# Shaping an antibody interface against UPF0102 protein HNR45_000256

The antibody in this example covers three parts of the bacterial UPF0102 protein HNR45_000256: one face of a helix near the N terminus, two strands joined by a turn near the C terminus, and a loop from the middle of the chain.

Target sequence: MSRHNDLGAEGEALAASYLETQGYCIQARNFRSGKGEIDIIASDGDTIVFVEVKTRSTARFGLPREAVTPFKQNMLRKTAMAYLVQLSKEIPCRFDVVEIQIHANGTYQLNQLKNAF

Starting antibody Fv: VH: QVQLVQSGAEVKKPGSSVKVSCKASGYTFDFAAFSWVRQAPGQGLEYLGYIAPIIDKTNYNEKFKGRVTITADKSTSTAYMELSSLRSEDTAVYYCARPPNMIEGGILEEVWGQGTMVTVSS VL: DVVMTQSPLSLPVTLGQPASISCRSSQSLLDDGGNDYLNWFQQRPGQSPRRLIYKASNRDSGVPDRFSGSGSGTDFTLKISRVEAEDVGVYYCMQEVTTPLTFGQGTKLEIK

In silico complex, binder last:
Amino acid sequence: MSRHNDLGAEGEALAASYLETQGYCIQARNFRSGKGEIDIIASDGDTIVFVEVKTRSTARFGLPREAVTPFKQNMLRKTAMAYLVQLSKEIPCRFDVVEIQIHANGTYQLNQLKNAF
Amino acid sequence: QVQLVQSGAEVKKPGSSVKVSCKASGYTFDFAAFSWVRQAPGQGLEYLGYIAPIIDKTNYNEKFKGRVTITADKSTSTAYMELSSLRSEDTAVYYCARPPNMIEGGILEEVWGQGTMVTVSS
Amino acid sequence: DVVMTQSPLSLPVTLGQPASISCRSSQSLLDDGGNDYLNWFQQRPGQSPRRLIYKASNRDSGVPDRFSGSGSGTDFTLKISRVEAEDVGVYYCMQEVTTPLTFGQGTKLEIK
């Protein structure tokens, strides 16, 4: 039980639950194509949103957008394209970053950076 | 107004179990964390553990290993703490608390329940 | 477990005079983001605890300015600049850097 709730998996579960309360529909989690993986794919109305989840247990200075390297951004774009090809229609899309800090008392802070890249 | 309302005082025999409830009102239960803390008569505060209901995550103080179970029922917005194999040293006031946090652009303020006296005597 | 040690355990104070409570942890409470995860709680007679200070030095909403927290790492201090009758109670430090969360023994503040 507890071994399935490592920091990263916990953060992704929190992000998915948060997005659902914001009206998003979760389409996929941990979608893989080739060497790439997308943490969460969701729909926000008619828009497909590709979400990178960044989770930590400490506070740090820094912008989540700056933490996603150009190489990783390109990998995510290629992986997103593989997903979109499976759909039979043109759909607007965007890339978001969800940053989560998890605290020892079970609380968390979450920041969603829309159109992060 | 957010409140945490706990179940009433209990008198228990050694070896039995007690389950204390903590009903949250006024705000979203699912995104909060709920902690359990106890205080023996004339003594300090002792942490038991927490539950984060949205992902069903619990954490327990290992001192109570195997004796404490913390659960939540989202449909009734109620957290529970069950302590088994009761001993006289488990006599205490048991508090639930919601630590403060910031979610969905809003602030969850700190809230404590009123406490539940559990007396373990033969 | 992180051991939290308060001093003094009993603190009689004259009204209007300052009070100071020390808290020492068995390990650093400072995270890699520069925050000390140390809280101070007040418990008035017959009441549930109430948080006064979080992250070592930040006052919670509604806490009077006469309360202040300081320190870093393993050594922390709660100060009351001018003690009032309503300040009677027991004060606890608590660490939130790692589980299990742990409290100090408490410091009972009384008016002489």
């Amino acid at each position: 039980m507890s071994r399935h709730n490592d920091l990263g998996a916990e953060g992704e579960a929190l992000a998915a639950s948060y997005l659902e309360t914001q009206g998003y529909c979760i389409q996929a989690r941990n979608f893989r194509s080739g060497k790439g993986e997308i943490d969460i794919i969701a729909s926000d109305g008619d828009t497909i949103v590709f979400v990178e989840v960044k989770t930590r247990s400490t506070a740090r200075f820094g912008l989540p957008r700056e933490a996603v390297t150009p190489f990783k951004q390109n990998m995510l774009r290629k992986t997103a394209m593989a997903y979109l090809v499976q759909l039979s229609k043109e759909i607007p899309c965007r890339f978001d970053v969800v940053e989560i800090q998890i605290h020892a008392n079970g609380t968390y802070q979450l920041n969603q950076l829309k159109n992060a890249f | 107004q957010v409140q945490l309302v706990q179940s009433g005082a209990e008198v228990k025999k050694p070896g039995s179990s007690v389950k204390v409830s903590c009903k949250a009102s006024g705000y979203t239960f699912d995104f909060a964390a709920f902690s359990w803390v106890r205080q023996a008569p004339g003594q300090g505060l002792e942490y038991l553990g927490y539950i984060a209901p949205i992902i069903d995550k619990t954490n327990y103080n290992e001192k109570f290993k195997g004796r404490v179970t913390i659960t939540a029922d989202k449909s009734t917005s109620t957290a529970y703490m069950e302590l088994s194999s009761l001993r006289s040293e488990d006599t205490a006031v048991y508090y639930c608390a919601r630590p403060p946090n910031m979610i969905e652009g809003g602030i969850l303020e700190e809230v404590w329940g009123q406490g539940t006296m559990v007396t373990v005597s033969s | 477990d992180v051991v939290m040690t308060q001093s003094p355990l009993s603190l009689p104070v004259t009204l209007g005079q300052p009070a100071s409570i020390s808290c020492r942890s068995s390990q650093s409470l400072l995270d890699d983001g520069g925050n000390d995860y140390l809280n101070w709680f007040q418990q008035r007679p017959g009441q549930s605890p109430r948080r006064l200070i979080y992250k070592a030095s930040n006052r919670d909403s509604g806490v009077p300015d006469r309360f202040s927290g300081s320190g870093s790492g393993t050594d922390f201090t709660l100060k009351i600049s001018r003690v009032e009758a309503e300040d009677v109670g027991v004060y606890y430090c608590m660490q939130e850097v790692t589980t299990p969360l742990t409290f100090g023994q408490g410091t009972k503040l009384e008016i002489k």

Antibody residues are marked HC (heavy chain) or LC (light chain), and unmarked residues belong to the target. Numbering runs sequentially along each chain. All structures here are computational predictions, and each outcome is calculated from the modelled interface rather than measured. Every round mutates the parent sequence, meaning the best design so far, and is compared with it.

## CDR-H2 and its neighbours at the helix and turn

Round 1, HC Ile54Leu + LC Glu96Leu, is predicted to diminish binding. HC Leu54 keeps the isoleucine's contact with Ser17 and also reaches Leu14. In CDR-L3, LC Leu96 still rests against Asn105 but cannot form the glutamate's hydrogen bond to it. Elsewhere, CDR-H3 gains contacts with Tyr108 and Gln109, while heavy-chain contacts with Ala13, Tyr18 and Asn105 are lost. A nonpolar side chain may be a poor neighbour for the Asn105 amide, although the effects of the two mutations cannot be separated. The starting design remains the parent sequence.

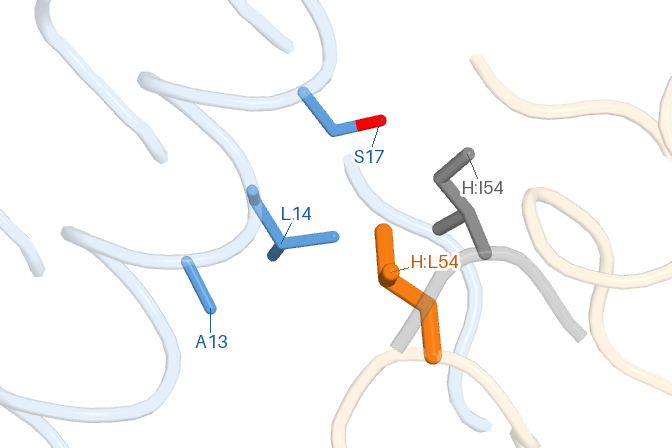
HC Ile54Leu beside Ala13, Leu14 and Ser17, with the old side chain in gray, the new one in orange and the target's residues in blue. Here and below, any dashes link polar atoms that lie close in one sampled model; the text counts only contacts that most of the models share.

In round 2, HC Ala33His + HC Ile55Arg is predicted to diminish binding sharply. In the parent sequence, the small HC Ala33 of CDR-H1 fits against Gly106 and Thr107, and HC Ile55 lies across Glu10, Ala13 and Leu14. The variant cannot be placed reliably on the target, so its contacts are unknown. Histidine may crowd the strand, or arginine may suit the nonpolar Ala13 and Leu14 poorly despite the nearby acid. Both mutations are dropped.

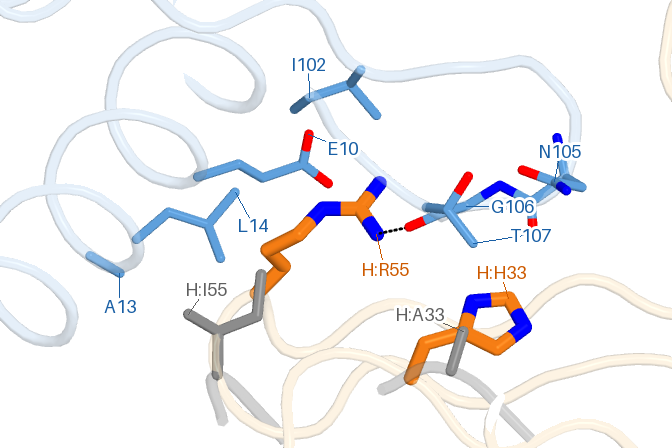
HC Ala33His + HC Ile55Arg with target Glu10, Ala13, Leu14, Gly106 and Thr107.

Round 3 introduces HC Tyr50Phe + LC Val97Asn, which is expected to diminish binding. HC Tyr50 originally sits against Asn105 and Gly106, while LC Val97 only grazes Ala104. One mutation removes a hydroxyl group near the turn and the other adds an amide. The modelled complex is too uncertain to show which matters, and the parent sequence stands.

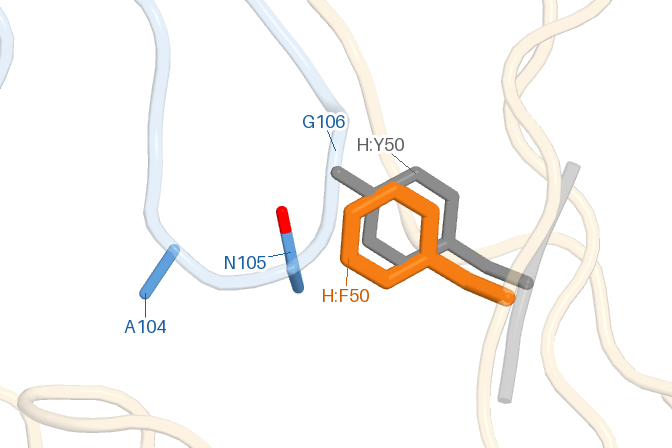
HC Tyr50Phe next to target Ala104, Asn105 and Gly106.

## CDR-L1 at the central loop

With LC Gly33Tyr + LC Tyr37Leu, round 4 is predicted to leave binding about the same. LC Gly33 forms a backbone hydrogen bond with Ala59, which the tyrosine exchanges for packing against Gln101. LC Tyr37 hydrogen-bonds to Gln101, whereas the leucine merely brushes Thr58. The new packing may offset the lost bonds, or those bonds may contribute little. The pair is not kept.

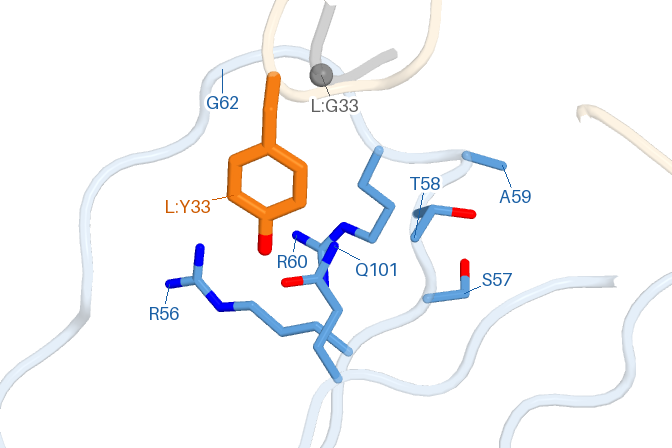
LC Gly33Tyr among target Thr58, Ala59, Arg60 and Gln101.

## The heavy chain along the helix and strand

HC Ile54Asn + HC Glu104Leu, in round 5, is predicted to diminish binding. HC Ile54 packs against Ser17, but the asparagine makes only glancing contact with Leu14 and Ser17. In CDR-H3, HC Glu104 rests on Tyr18, while the leucine scarcely reaches Thr21. HC Phe31 picks up Leu14, and HC Ile55 loses Ala13. Looser packing on the helix at both mutated sites is a plausible cause, and the parent sequence is unchanged.

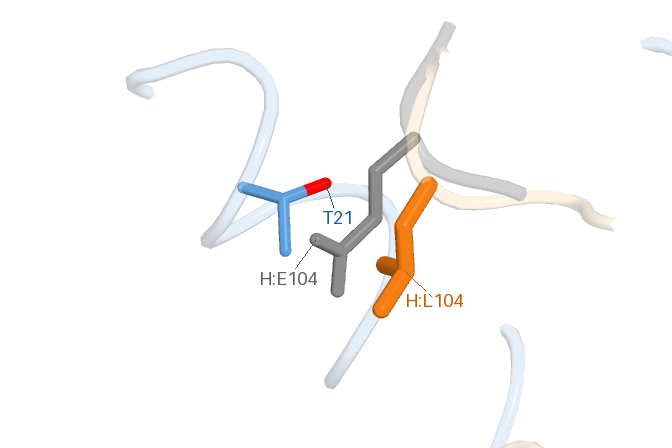
HC Glu104Leu near target Thr21, with the old binder superimposed on the new pose.

Round 6 makes HC Ala52Val + HC Ile54Leu and is predicted to boost binding greatly. HC Ala52 hardly reaches Gly106, but valine packs against it. Because glycine has no side chain, it can leave a shallow hollow, which the two extra methyl groups may fill. HC Leu54 preserves the contact with Ser17, and HC Glu104 stops packing against Tyr18.

The same leucine appears in round 1 with the opposite outcome. This makes the valine an attractive explanation, but the leucine has a different partner there, so neither mutation is isolated. Both enter the parent sequence.

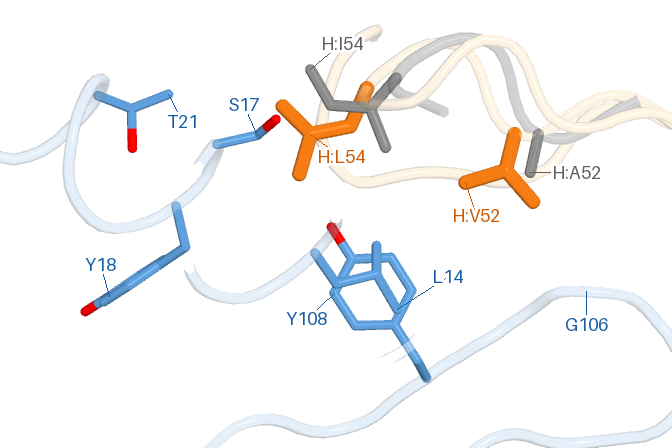
HC Ala52Val + HC Ile54Leu with target Leu14, Ser17, Tyr18, Gly106 and Tyr108.

Predicted binding holds steady in round 7, with HC Asn101Ser + HC Met102Ser. In the new parent sequence, HC Asn101 lies against Thr107 and hydrogen-bonds to Gln109 and the Tyr108 backbone. Serine retains only the Thr107 contact. At HC position 102, both methionine and serine skim the strand. Meanwhile, HC Phe31 gains a backbone hydrogen bond to Tyr108, HC Ile103 settles against Tyr18 and Tyr108, and HC Glu104 loses a hydrogen bond to Tyr18. Gains and losses appear to balance, and the serines are not adopted.

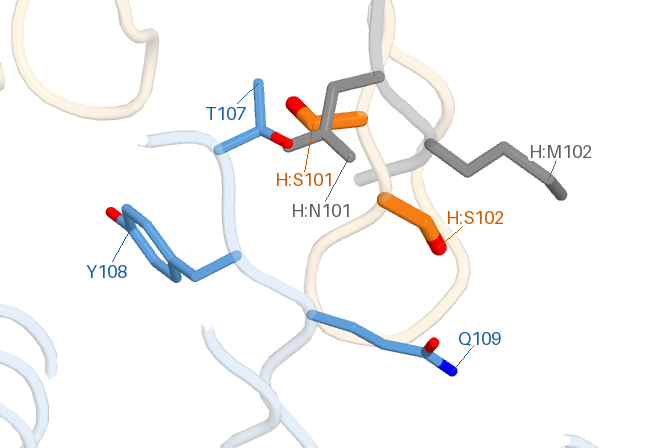
HC Asn101Ser + HC Met102Ser alongside target Thr107, Tyr108 and Gln109.

Round 8, HC Phe31Gln + LC Thr99Met, has little computed effect on binding. The packing of HC Phe31 against Thr21 gives way to a faint contact between glutamine and Tyr108, and HC Asn101 loses its bond to Gln109. LC position 99 touches Ala104 lightly with either side chain. The result suggests that neither original side chain is essential here. The parent sequence is retained.

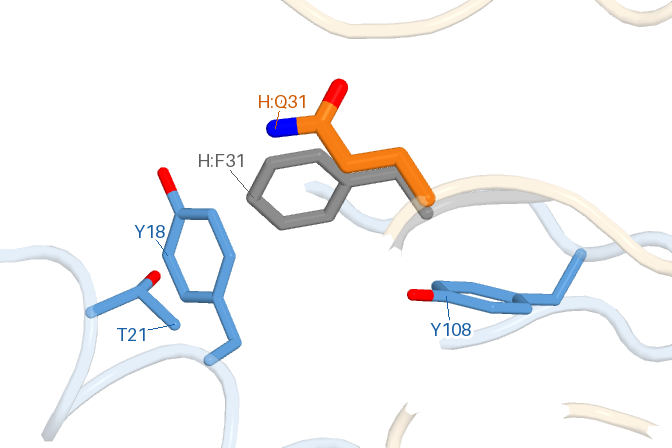
HC Phe31Gln near target Tyr18, Thr21 and Tyr108.

In round 9, HC Ile55Tyr + HC Asn101Pro is predicted to boost binding. HC Ile55 at this stage covers Ala13 and Leu14. Tyrosine covers both, extends over Glu10 and hydrogen-bonds to it. A ring tipped with a hydroxyl plausibly suits this nonpolar patch with an acid at its edge.

HC Pro101 has no lasting contact with the target, so the asparagine's interactions with Thr107, Tyr108 and Gln109 disappear. HC Glu104 also loses its bond to Tyr18, but HC Phe31 gains a backbone bond to Tyr108 and HC Met102 packs against Gln109. Proline restricts the backbone and could help by shaping CDR-H3, so the credit belongs to the pair. Both mutations join the parent sequence.

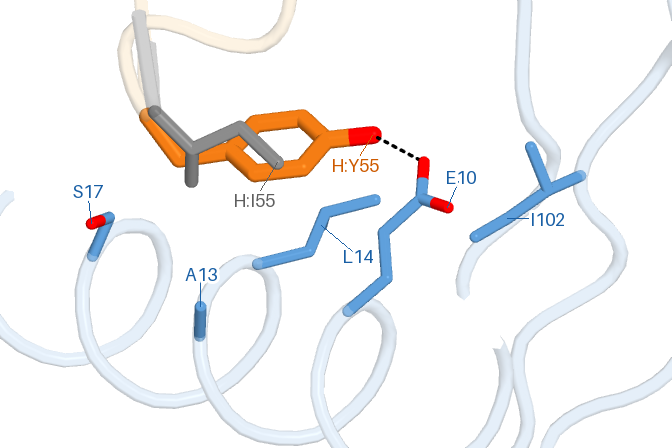
HC Ile55Tyr with target Glu10, Ala13, Leu14 and Ser17.

## Both chains around the turn and central loop

Round 10 brings HC Tyr50Ile + LC Asp32Thr, which is expected to diminish binding substantially. HC Tyr50 spans Asn105 and Gly106, whereas isoleucine reaches only Asn105. LC Thr32 keeps the aspartate's current contact with Phe61 and adds a hydrogen bond to the Gly62 backbone. HC Val52 gains Thr107 and Tyr108, and HC Phe31 gains Tyr18. However, HC Ala33 loses Gly106 and Thr107, and the HC Phe31 bond to Tyr108 breaks. Removing the ring may alter how the heavy chain sits on the strand. The pair is discarded.

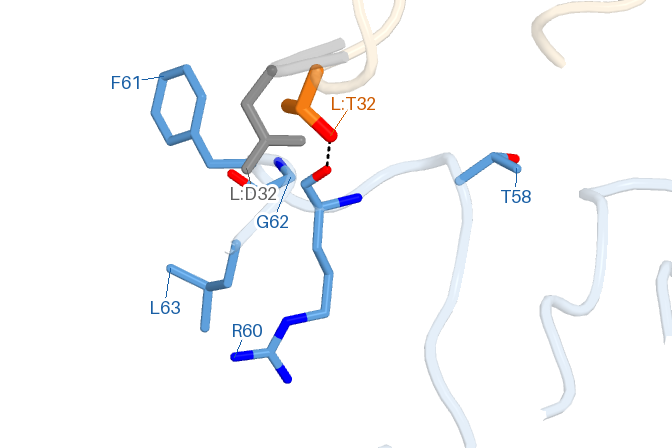
LC Asp32Thr beside target Thr58, Arg60, Phe61 and Gly62.

LC Val97Met + LC Leu101Tyr, in round 11, is predicted to diminish binding severely. LC Val97 lies just within reach of Thr58, Ala59 and Ala104, and LC Leu101 fits against Ala104 and Asn105. Both replacements are larger and might crowd the turn, but no dependable arrangement of the complex emerges to confirm this. Neither is carried forward.

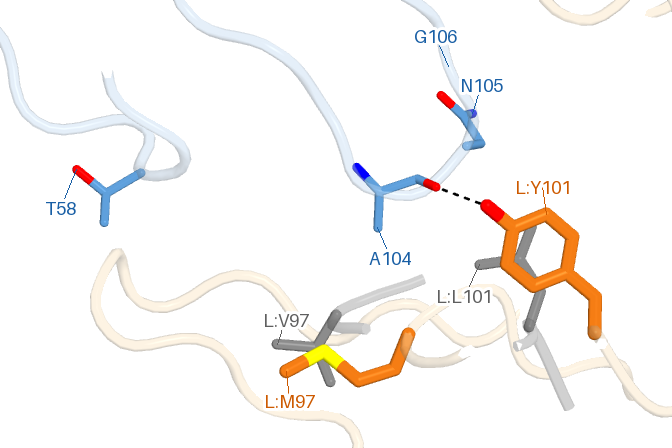
LC Val97Met + LC Leu101Tyr with target Thr58, Ala104, Asn105 and Gly106.

Round 12 makes LC Asp32Ser + LC Glu96Asp and leaves predicted binding essentially unchanged. LC Ser32 gives up Phe61 for slight contact with Thr58 and Ala59. The shorter LC Asp96 loses the packing and hydrogen bond with Asn105, and only grazes the turn. That bond therefore seems dispensable here. Read beside round 1, the result hints that charge or polarity may matter more at LC position 96. The parent sequence stays as it is.

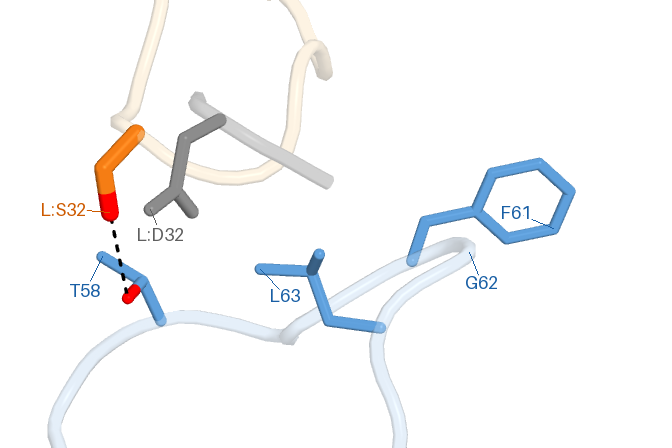
LC Asp32Ser near target Thr58, Phe61, Gly62 and Leu63.

## The tip of CDR-H2

In round 13, HC Val52Leu + HC Tyr55Phe is predicted to diminish binding greatly. Leucine adds bulk where HC Val52 already meets Gly106, and phenylalanine lacks the hydroxyl with which HC Tyr55 can bond to Glu10. Either conservative change could be responsible, but the variant's position on the target is too doubtful for its contacts to be read. Both are rejected.

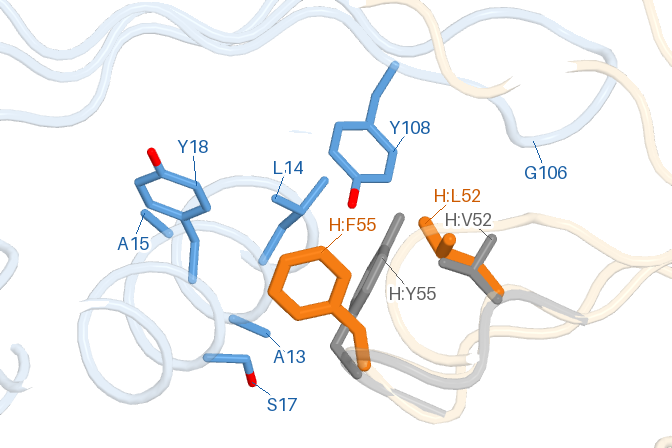
HC Val52Leu + HC Tyr55Phe near target Ala13, Leu14, Gly106 and Tyr108, with the variant superimposed on the earlier design's pose.

Round 14, HC Leu54Phe + HC Tyr55Val, is computed to diminish binding by a wide margin. HC Leu54 lies against Ser17 and Tyr18, while phenylalanine shifts to Leu14 and Ser17. HC Val55 keeps only Leu14, giving up Ala13 and Glu10. LC Tyr37 gains His103, but HC Ala33 loses Thr107 and HC Phe31 loses its bond to Tyr108. Poorer coverage of the helix, together with these losses on the strand, probably contributes. The parent sequence stands.

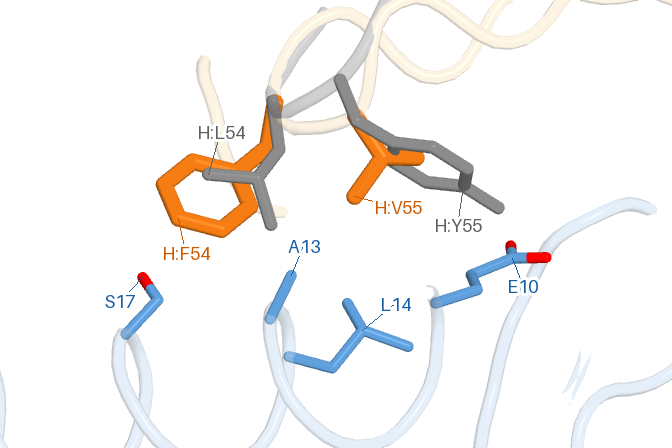
HC Leu54Phe + HC Tyr55Val at target Glu10, Ala13, Leu14 and Ser17, with the old binder superimposed on the new pose.

Round 15 introduces HC Tyr55Pro + HC Ile103Val and is predicted to diminish binding steeply. HC Pro55 still covers Ala13 and Leu14 but no longer engages Glu10. HC Ile103 rests on Tyr108, whereas the shorter valine has no persistent target contact. HC Phe31 gains Ser17 but again loses its bond to Tyr108. The cost may therefore arise at both the helix and the strand. Neither mutation is kept.

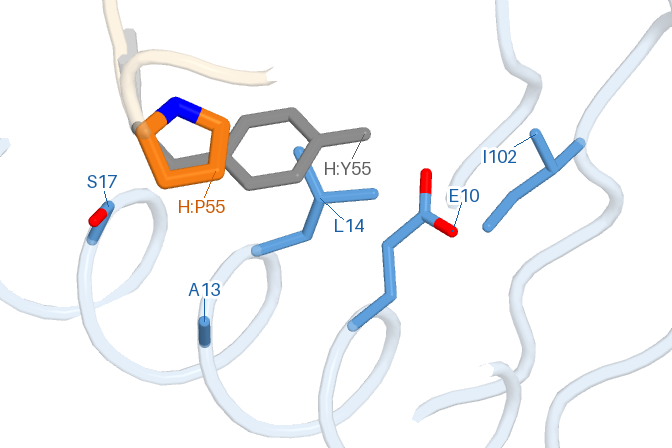
HC Tyr55Pro beside target Glu10, Ala13, Leu14 and Ser17.

## The interface as a whole

The best design is the parent sequence from round 9, carrying HC Ala52Val + HC Ile54Leu + HC Ile55Tyr + HC Asn101Pro. Together these mutations are predicted to boost binding greatly over the start, and the interface is modelled with confidence.

Final antibody Fv: VH: QVQLVQSGAEVKKPGSSVKVSCKASGYTFDFAAFSWVRQAPGQGLEYLGYIVPLYDKTNYNEKFKGRVTITADKSTSTAYMELSSLRSEDTAVYYCARPPPMIEGGILEEVWGQGTMVTVSS VL: DVVMTQSPLSLPVTLGQPASISCRSSQSLLDDGGNDYLNWFQQRPGQSPRRLIYKASNRDSGVPDRFSGSGSGTDFTLKISRVEAEDVGVYYCMQEVTTPLTFGQGTKLEIK

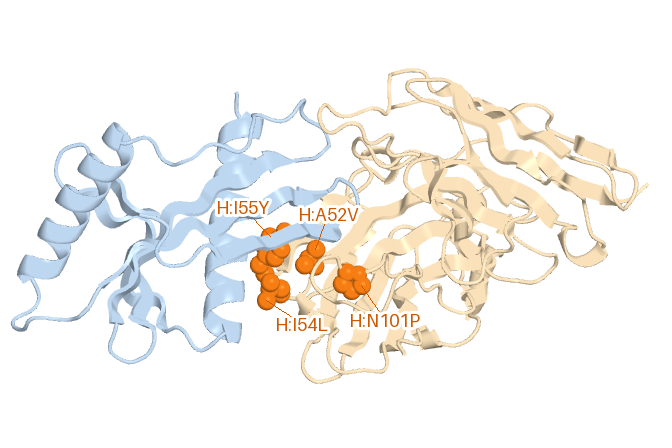
The whole final complex, with the target in pale blue, the antibody in pale orange and the side chains that differ from the start as orange spheres.

Because every round changes two residues, preferences at single positions remain inferences. The predictions favor a CDR-H2 that bridges the helix and the strand. On the helix, they favor tyrosine at HC position 55 to cover Ala13 and Leu14 and bond to Glu10, with an aliphatic HC Leu54 against Ser17 and Tyr18. HC Lys57, which is never varied, adds a salt bridge to Glu10. Around Gly106, they favor a close fit from small HC Ala33, aromatic HC Tyr50 and compact HC Val52. LC Leu101 and an acidic LC position 96 meet the turn, while HC Met102 and HC Ile103, following HC Pro101, lie against Tyr108.

The tested changes in CDR-L1, at HC positions 31 and 102, and at LC position 99 make little predicted difference. The predictions disfavor pairs that replace HC Tyr50 or HC Tyr55, put asparagine or phenylalanine at HC position 54, or make LC position 96 nonpolar. They also disfavor pairs that add further bulk at HC positions 33 and 52 or LC position 101, where the antibody already fits closely around the turn and Gly106.